The target is a bacterial TrmH family RNA methyltransferase.

Target sequence: MREERRKKIEEIYKKRDKNIIVVLEDIKDKHNAGATLRSCDALGILYVYFIFNKLETTYLPAELISSSVGSSKWLEYKIFDAKNFSNPTIACIEELKQNNFKIISSVIDENAIKLPDFKWPEKSALFLGNEAYGLSEEVLKLADYKLYIPMYGMVQSLNVAVAAGIFLYDYVAKKRFFNH

Starting nanobody, numbered sequentially along the chain: QVQLQESGGGLVQAGGSLRLSCAASGSTSSILYMGWYRQAPGKEREFVAGIFYNGGTLYADSVKGRFTISRDNAKNTVYLQMNSLKPEDTAVYYCAVSTEYWIRFGRIEPENVSYWGQGTQVTVSS

Structure prediction before any mutation:
Amino acid sequence: MREERRKKIEEIYKKRDKNIIVVLEDIKDKHNAGATLRSCDALGILYVYFIFNKLETTYLPAELISSSVGSSKWLEYKIFDAKNFSNPTIACIEELKQNNFKIISSVIDENAIKLPDFKWPEKSALFLGNEAYGLSEEVLKLADYKLYIPMYGMVQSLNVAVAAGIFLYDYVAKKRFFNH
Amino acid sequence: QVQLQESGGGLVQAGGSLRLSCAASGSTSSILYMGWYRQAPGKEREFVAGIFYNGGTLYADSVKGRFTISRDNAKNTVYLQMNSLKPEDTAVYYCAVSTEYWIRFGRIEPENVSYWGQGTQVTVSS
């Protein structure tokens, strides 16, 4: 049973989409991060990167480091934080660019590309920003693409985990069902 | 560069205990993770336990409840308390440091370790 479970895990792991990286910049609320991670797992995403520019003591790294097995076990994590980098956001972007990923920012800006019209690059790094402040100026200046979710109601923004789900499902739908 | 010095290995009867220590020196401000890995003859090096700079700990399933990792931040030293030792725990134990977080399967895999110690032998007799 343990050997059969290990082989099943390896097969699912090999099938995950390695051409998209979800990047969480300064996501403070661990419930938002956790919900996003669950969506990544369900949608077959493999890589999640975290950027912590301000706080070494966030509970999110401690939860990811936890010895408990959870949905986060099925993902691969890389963390860029202020302990090891003078500018974690820049360090993350430079690594992604070195690996030929296009930097894609999620914004609240109707002058950006509407999500339904977007054609996802072969290697995509989707950046999701802080609940209060959004993405840093560095991400916005260095992004290759800026995307928004069109909204037709009274609200001007969505919870970051909800937005993540919408972006990621659009990615999966276009890549898996429509050969984009 | 980071240099690692392990100590505390030895011969012990099954059911006994040992405490391993690993002191880090050099460019220690870049250390994000310290851990223990082990390698038995003819086998690949495997993860045992790890501790991140924020205090989070990870354990291999085979050692949960028996081994405890801890850290003295002032000394840049990590400890592995090994209780209820079994013959299958016999291996060379390696101290490890990583200067980046690259987590797979809920752990830092050996290929993502930045610096290794020289190892200390632990032998558990039946």

All structures and binding outcomes here are computed predictions, with no experimental measurements behind them.

What do Y53W and R104K do together? In the nanobody's CDR2 loop, Y53 hydrogen-bonds to target D81 and rests against K83. In CDR3, R104 forms a salt bridge with target E76.

Result: Predicted affinity rises, and this candidate becomes the baseline. W53 trades the hydrogen bond for contact with target L55 and T58, while K104 keeps the salt bridge and reaches target Y13. Broader packing may explain the gain, but neither mutation can be credited alone.

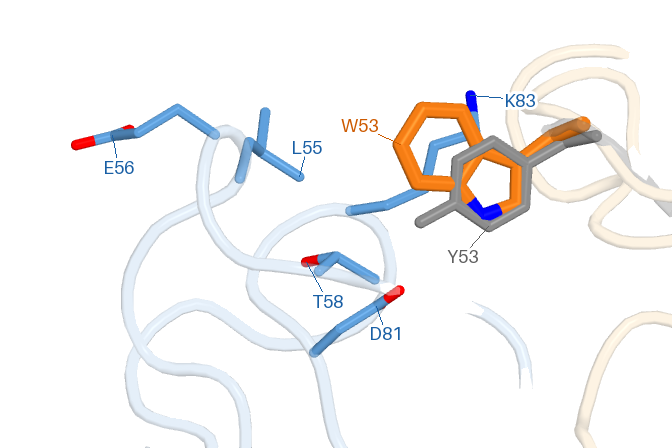
Y53W, with the old side chain in gray, the new one in orange, and target residues including L55, T58 and K83 in blue. In every panel, a dashed line is a polar contact in that particular model; only those that persist from model to model count as bonds in the text.

How does W102Y fare? This CDR3 tryptophan lies against target Y47, Y49, Y77 and K78.

Result: The mutation is predicted to be neutral, so W102 stays. Tyrosine gives up those contacts to touch and hydrogen-bond with target E76, possibly an even trade.

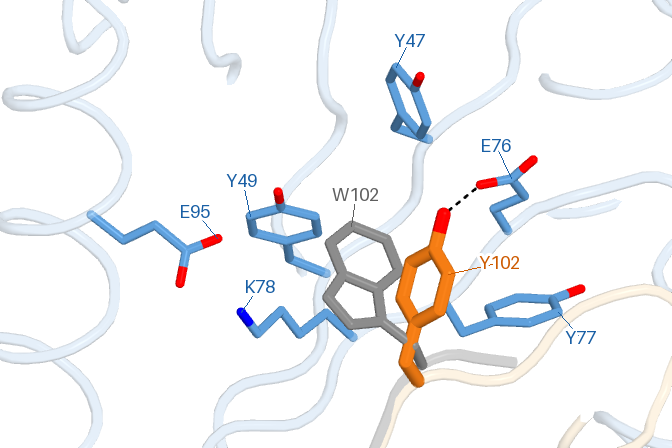
W102Y among target Y47, Y49, E76, Y77 and K78.

What happens with Y101G? In CDR3, Y101 contacts target L60 and I79.

Result: Computed binding drops sharply, and the candidate is discarded. No reliable bound arrangement emerges. Glycine probably costs both hydrophobic contact and loop rigidity.

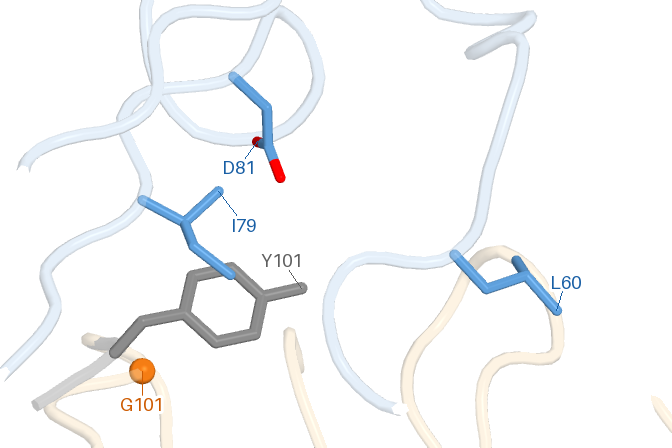
Y101G near target L60, I79 and D81.

What about W53Y with F105G? W53 touches target L55, T58 and K83. In CDR3, F105 sits against target Y13 and W74 and shares a backbone hydrogen bond with K73.

Result: The pair ranks lower and is dropped. Y53 retains only K83, and G105 merely grazes the target. Lost aromatic surface is a plausible cause, though the two effects cannot be separated.

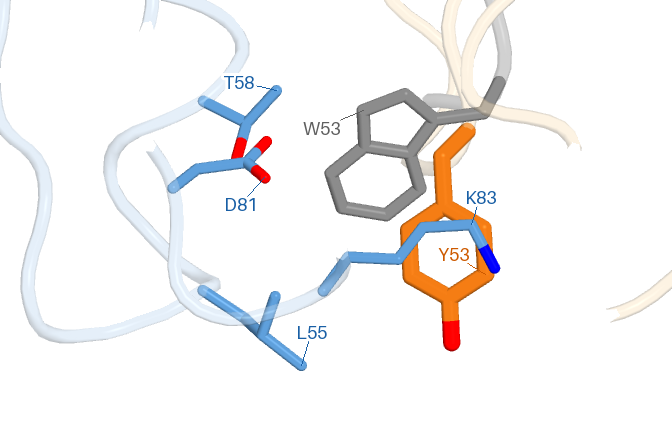
W53Y beside target L55, T58, D81 and K83.

How does S30N affect things? S30, in CDR1, has no lasting contact with the target.

Result: Predicted affinity holds level, and the baseline stands. Asparagine finds no partner either, which likely explains the indifference.

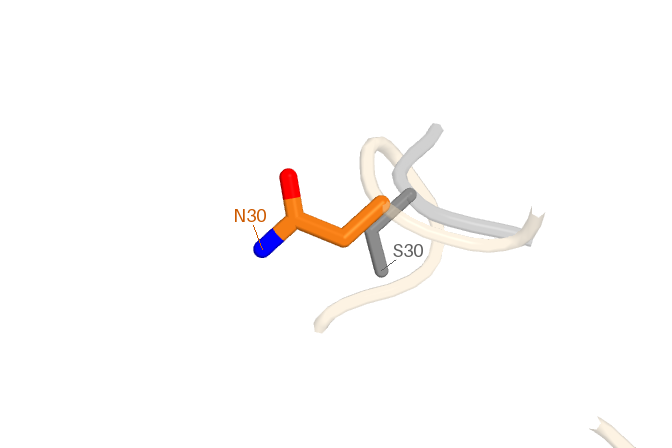
S30N, with no target residue close enough to draw.

What comes of S29A plus L58I? The backbone of S29 in CDR1 hydrogen-bonds to target K83, and L58 in CDR2 touches target A62.

Result: The candidate ranks about the same and is not kept. Both interactions survive, presumably because a backbone bond needs no serine hydroxyl and isoleucine resembles leucine.

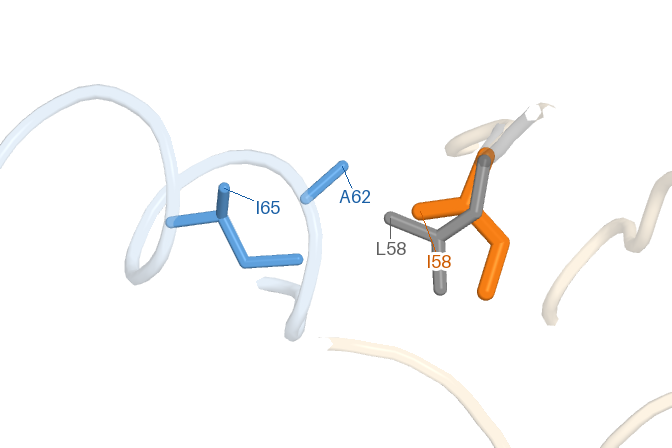
L58I next to target A62 and I65.

Where does F105L land? It replaces the ring lying against target Y13 and W74 with an aliphatic side chain.

Result: Computed binding is essentially unchanged, and F105 stays. Leucine preserves both contacts and the backbone bond to target K73, suggesting that hydrophobic bulk suffices here.

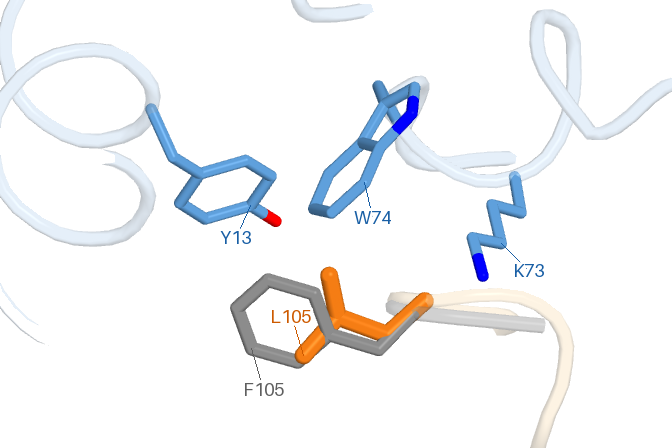
F105L with target Y13, K73 and W74.

What does F52H do? In CDR2, F52 leans on target L60 and A62.

Result: This is a far poorer predicted binder and is set aside. It cannot be placed on the target with confidence. Polar histidine probably suits this nonpolar patch badly.

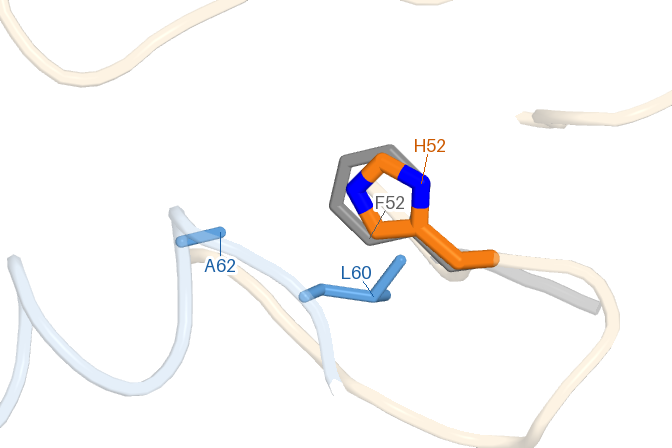
F52H near target L60 and A62.

How about G56L? This CDR2 glycine only brushes target L60.

Result: The mutation is predicted to be deleterious, so glycine remains. Leucine gains contact with target L60 and E63, but the binder's N54 loses its own contact with L60. The added bulk may displace its neighbor or strain the loop.

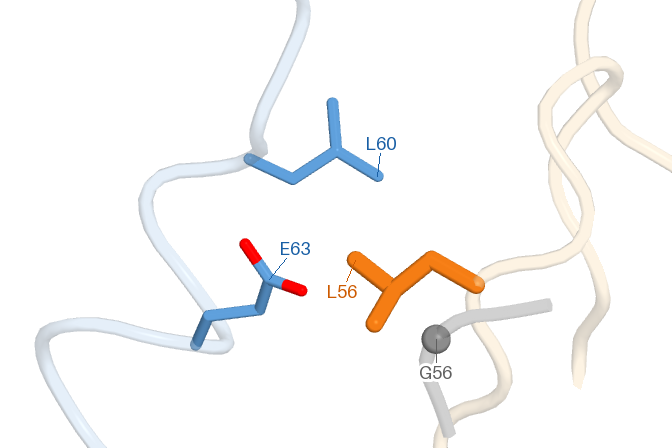
G56L beside target L60 and E63.

What follows from L32V? In CDR1, L32 presses against target loop residues K83 and N84.

Result: Computed binding goes up, giving a new baseline. Valine hardly reaches either residue, but backbone hydrogen bonds appear from binder T99 to target N84 and from binder Y101 to target I79. The shorter side chain may let CDR3 settle closer, despite some lost packing on target T58 and L60.

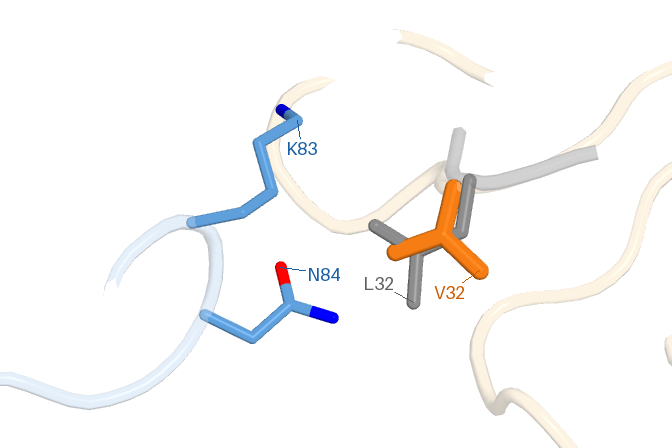
L32V next to target K83 and N84.

What is the effect of N54E? In CDR2, N54 rests on target L60.

Result: Predicted affinity falls, and N54 is retained. Glutamate makes only glancing contact with L60, perhaps because a charge is unwelcome beside that hydrophobic side chain.

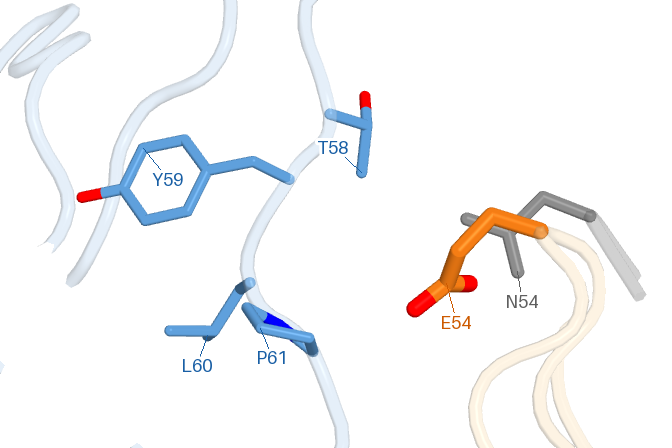
N54E near target T58, Y59, L60 and P61.

How does W102Y fare with V32 in place? W102 still touches target Y47, Y49, Y77 and K78.

Result: It ranks higher and joins the baseline. Y102 again touches and hydrogen-bonds to target E76, and this time keeps contact with K78. Since the same mutation was neutral before, L32V may have positioned CDR3 to suit tyrosine.

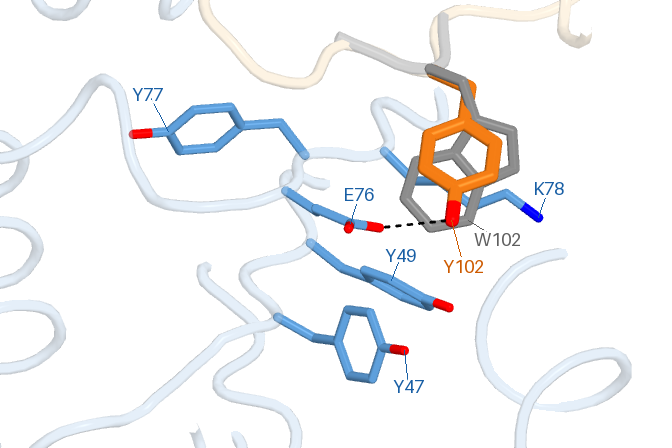
W102Y with target Y47, Y49, E76, Y77 and K78.

What happens with G106L? This CDR3 glycine makes only faint contact with target K73.

Result: The mutation is predicted to be beneficial and is carried forward. Leucine nestles among target P61, A62, I65, S72 and K73, all in helices. It likely fills a largely nonpolar hollow that glycine leaves empty.

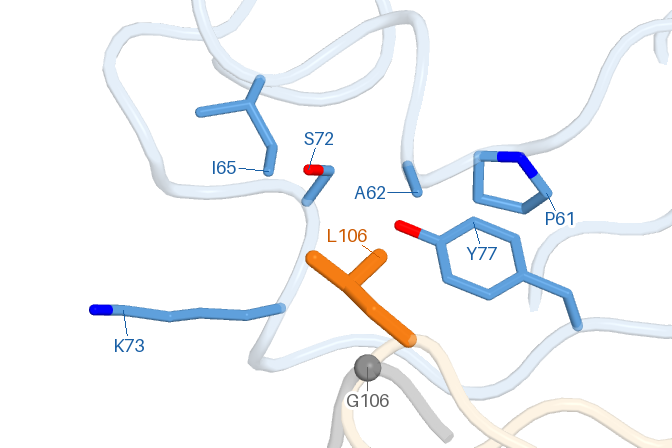
G106L among target P61, A62, I65, S72 and K73.

Where does I31V rank? In CDR1, I31 just skims target K83.

Result: It ranks level with the baseline, which stays. Valine is similarly marginal, so the missing carbon probably contributes little.

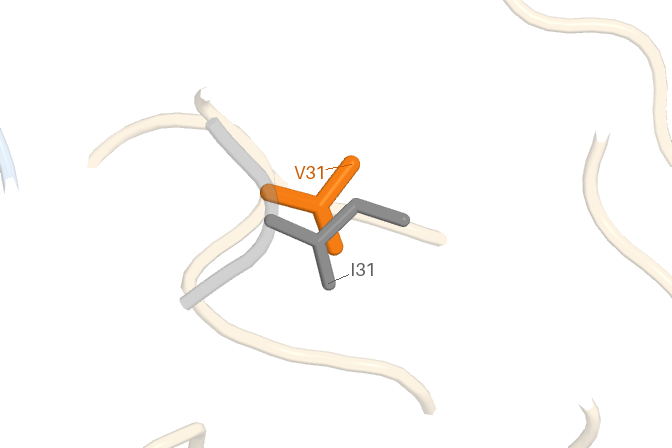
I31V, with no target residue in drawing range.

What about E100T? In CDR3, E100 forms a salt bridge with target K78 in the starting design but scarcely meets it in the baseline.

Result: The mutation is predicted to be neutral and is not adopted. Threonine has no stable partner, suggesting that this charge is dispensable by now.

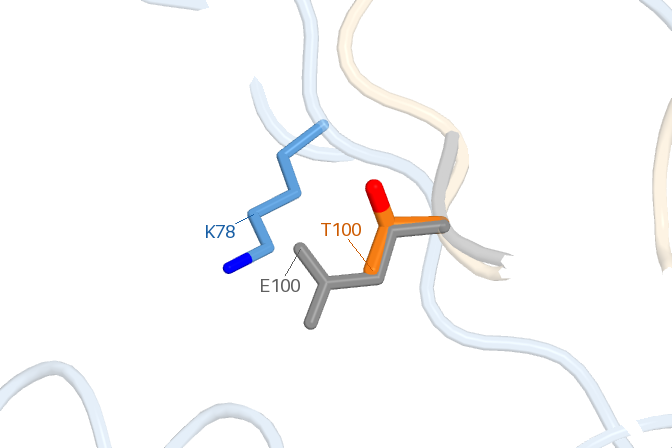
E100T near target K78.

What do G56Q and Y101F do together? G56 grazes target L60. Y101 contacts target L60, I79 and D81, with a backbone hydrogen bond to I79 and another hydrogen bond to D81.

Result: Predicted affinity falls steeply, and both are discarded. The model finds no dependable binding geometry. Removing the tyrosine hydroxyl may break the D81 bond, or glutamine may disturb CDR2 as leucine seems to; neither cause is isolated.

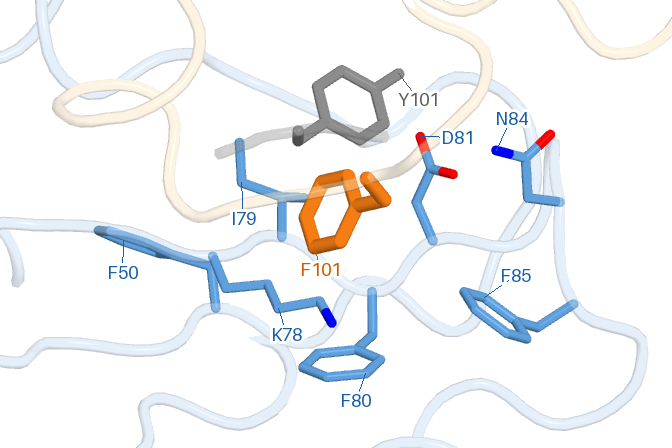
Y101F laid onto the earlier design's pose, near target I79, D81 and N84.

How does F52M with Y102M turn out? F52 lies against target L60, and Y102 against target K78.

Result: The candidate ranks far lower and is dropped, with no trustworthy complex to inspect. Flexible methionines may substitute poorly for flat, rigid rings, although either mutation could be responsible.

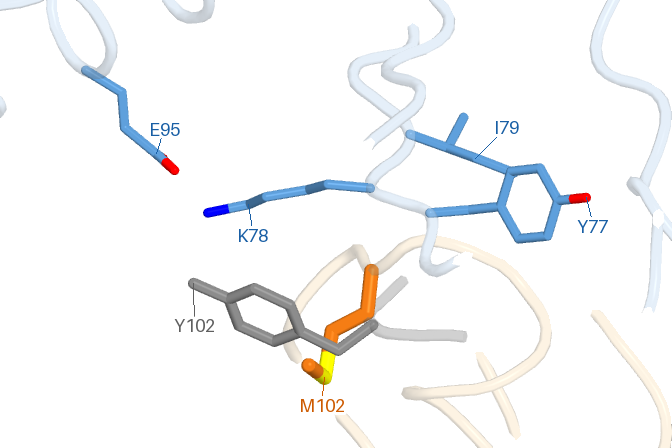
Y102M laid onto the earlier design's pose, near target Y77, K78 and I79.

What does S114N do? In CDR3, S114 makes no consistent target contact.

Result: Computed binding stays about the same, and serine remains. Asparagine also fails to engage the target, which probably explains the outcome.

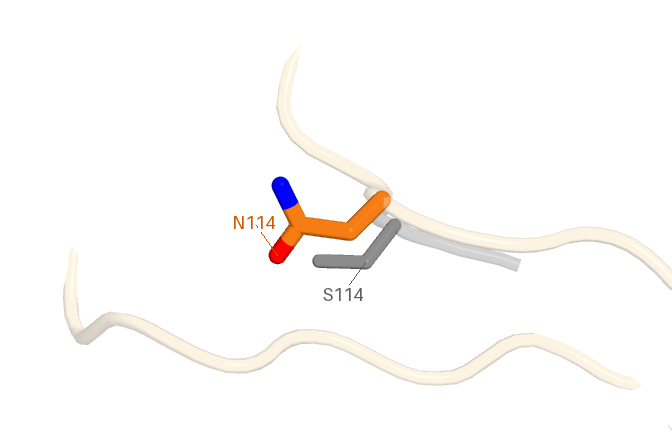
S114N, with no target residue near enough to show.

The best design carries L32V, Y53W, W102Y, R104K and G106L, and is a far better predicted binder than the start.

Final sequence: QVQLQESGGGLVQAGGSLRLSCAASGSTSSIVYMGWYRQAPGKEREFVAGIFWNGGTLYADSVKGRFTISRDNAKNTVYLQMNSLKPEDTAVYYCAVSTEYYIKFLRIEPENVSYWGQGTQVTVSS

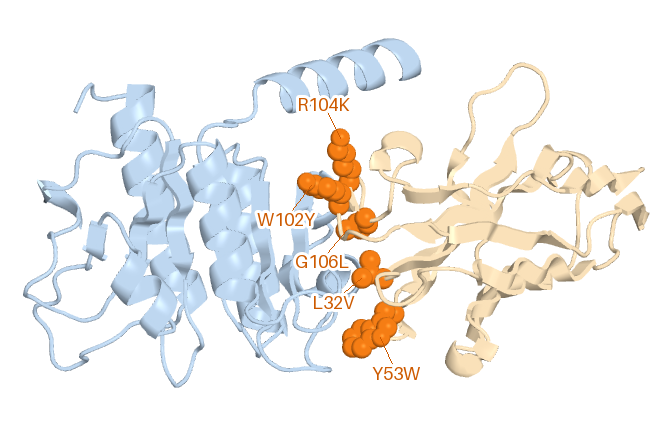
The final complex, with the target in pale blue, the binder in pale orange, and side chains that differ from the start as orange spheres.

The predictions favor a binder whose CDR3 runs along the target's strand, with Y101 and I103 making backbone hydrogen bonds to target I79 and Y77. Tyrosine suits binder position 101, where it both packs and bonds to target D81, and position 102, against target K78, once the smaller V32 is present. Binder K104 meets target E76. Hydrophobic side chains complete the loop: phenylalanine or leucine at 105 against target Y13, and leucine at 106 among the helical residues around target I65.

In CDR2, the favored set is F52 on target L60, W53 on target K83, an uncharged N54 bonding to the backbone of target T58, and glycine at 56, though W53 is never tested alone. The backbones of binder S29 and T99 hold target K83 and N84, while binder positions 29, 30, 31, 58, 100 and 114 tolerate the substitutions tried.

The predictions argue against stripping the side chain from binder position 101, or placing histidine at 52, glutamate at 54 or bulk at 56. Extra contact alone is not enough: replacing glycine with leucine adds packing at both 56 and 106, yet computed binding improves only at 106, where the target appears to have room for it.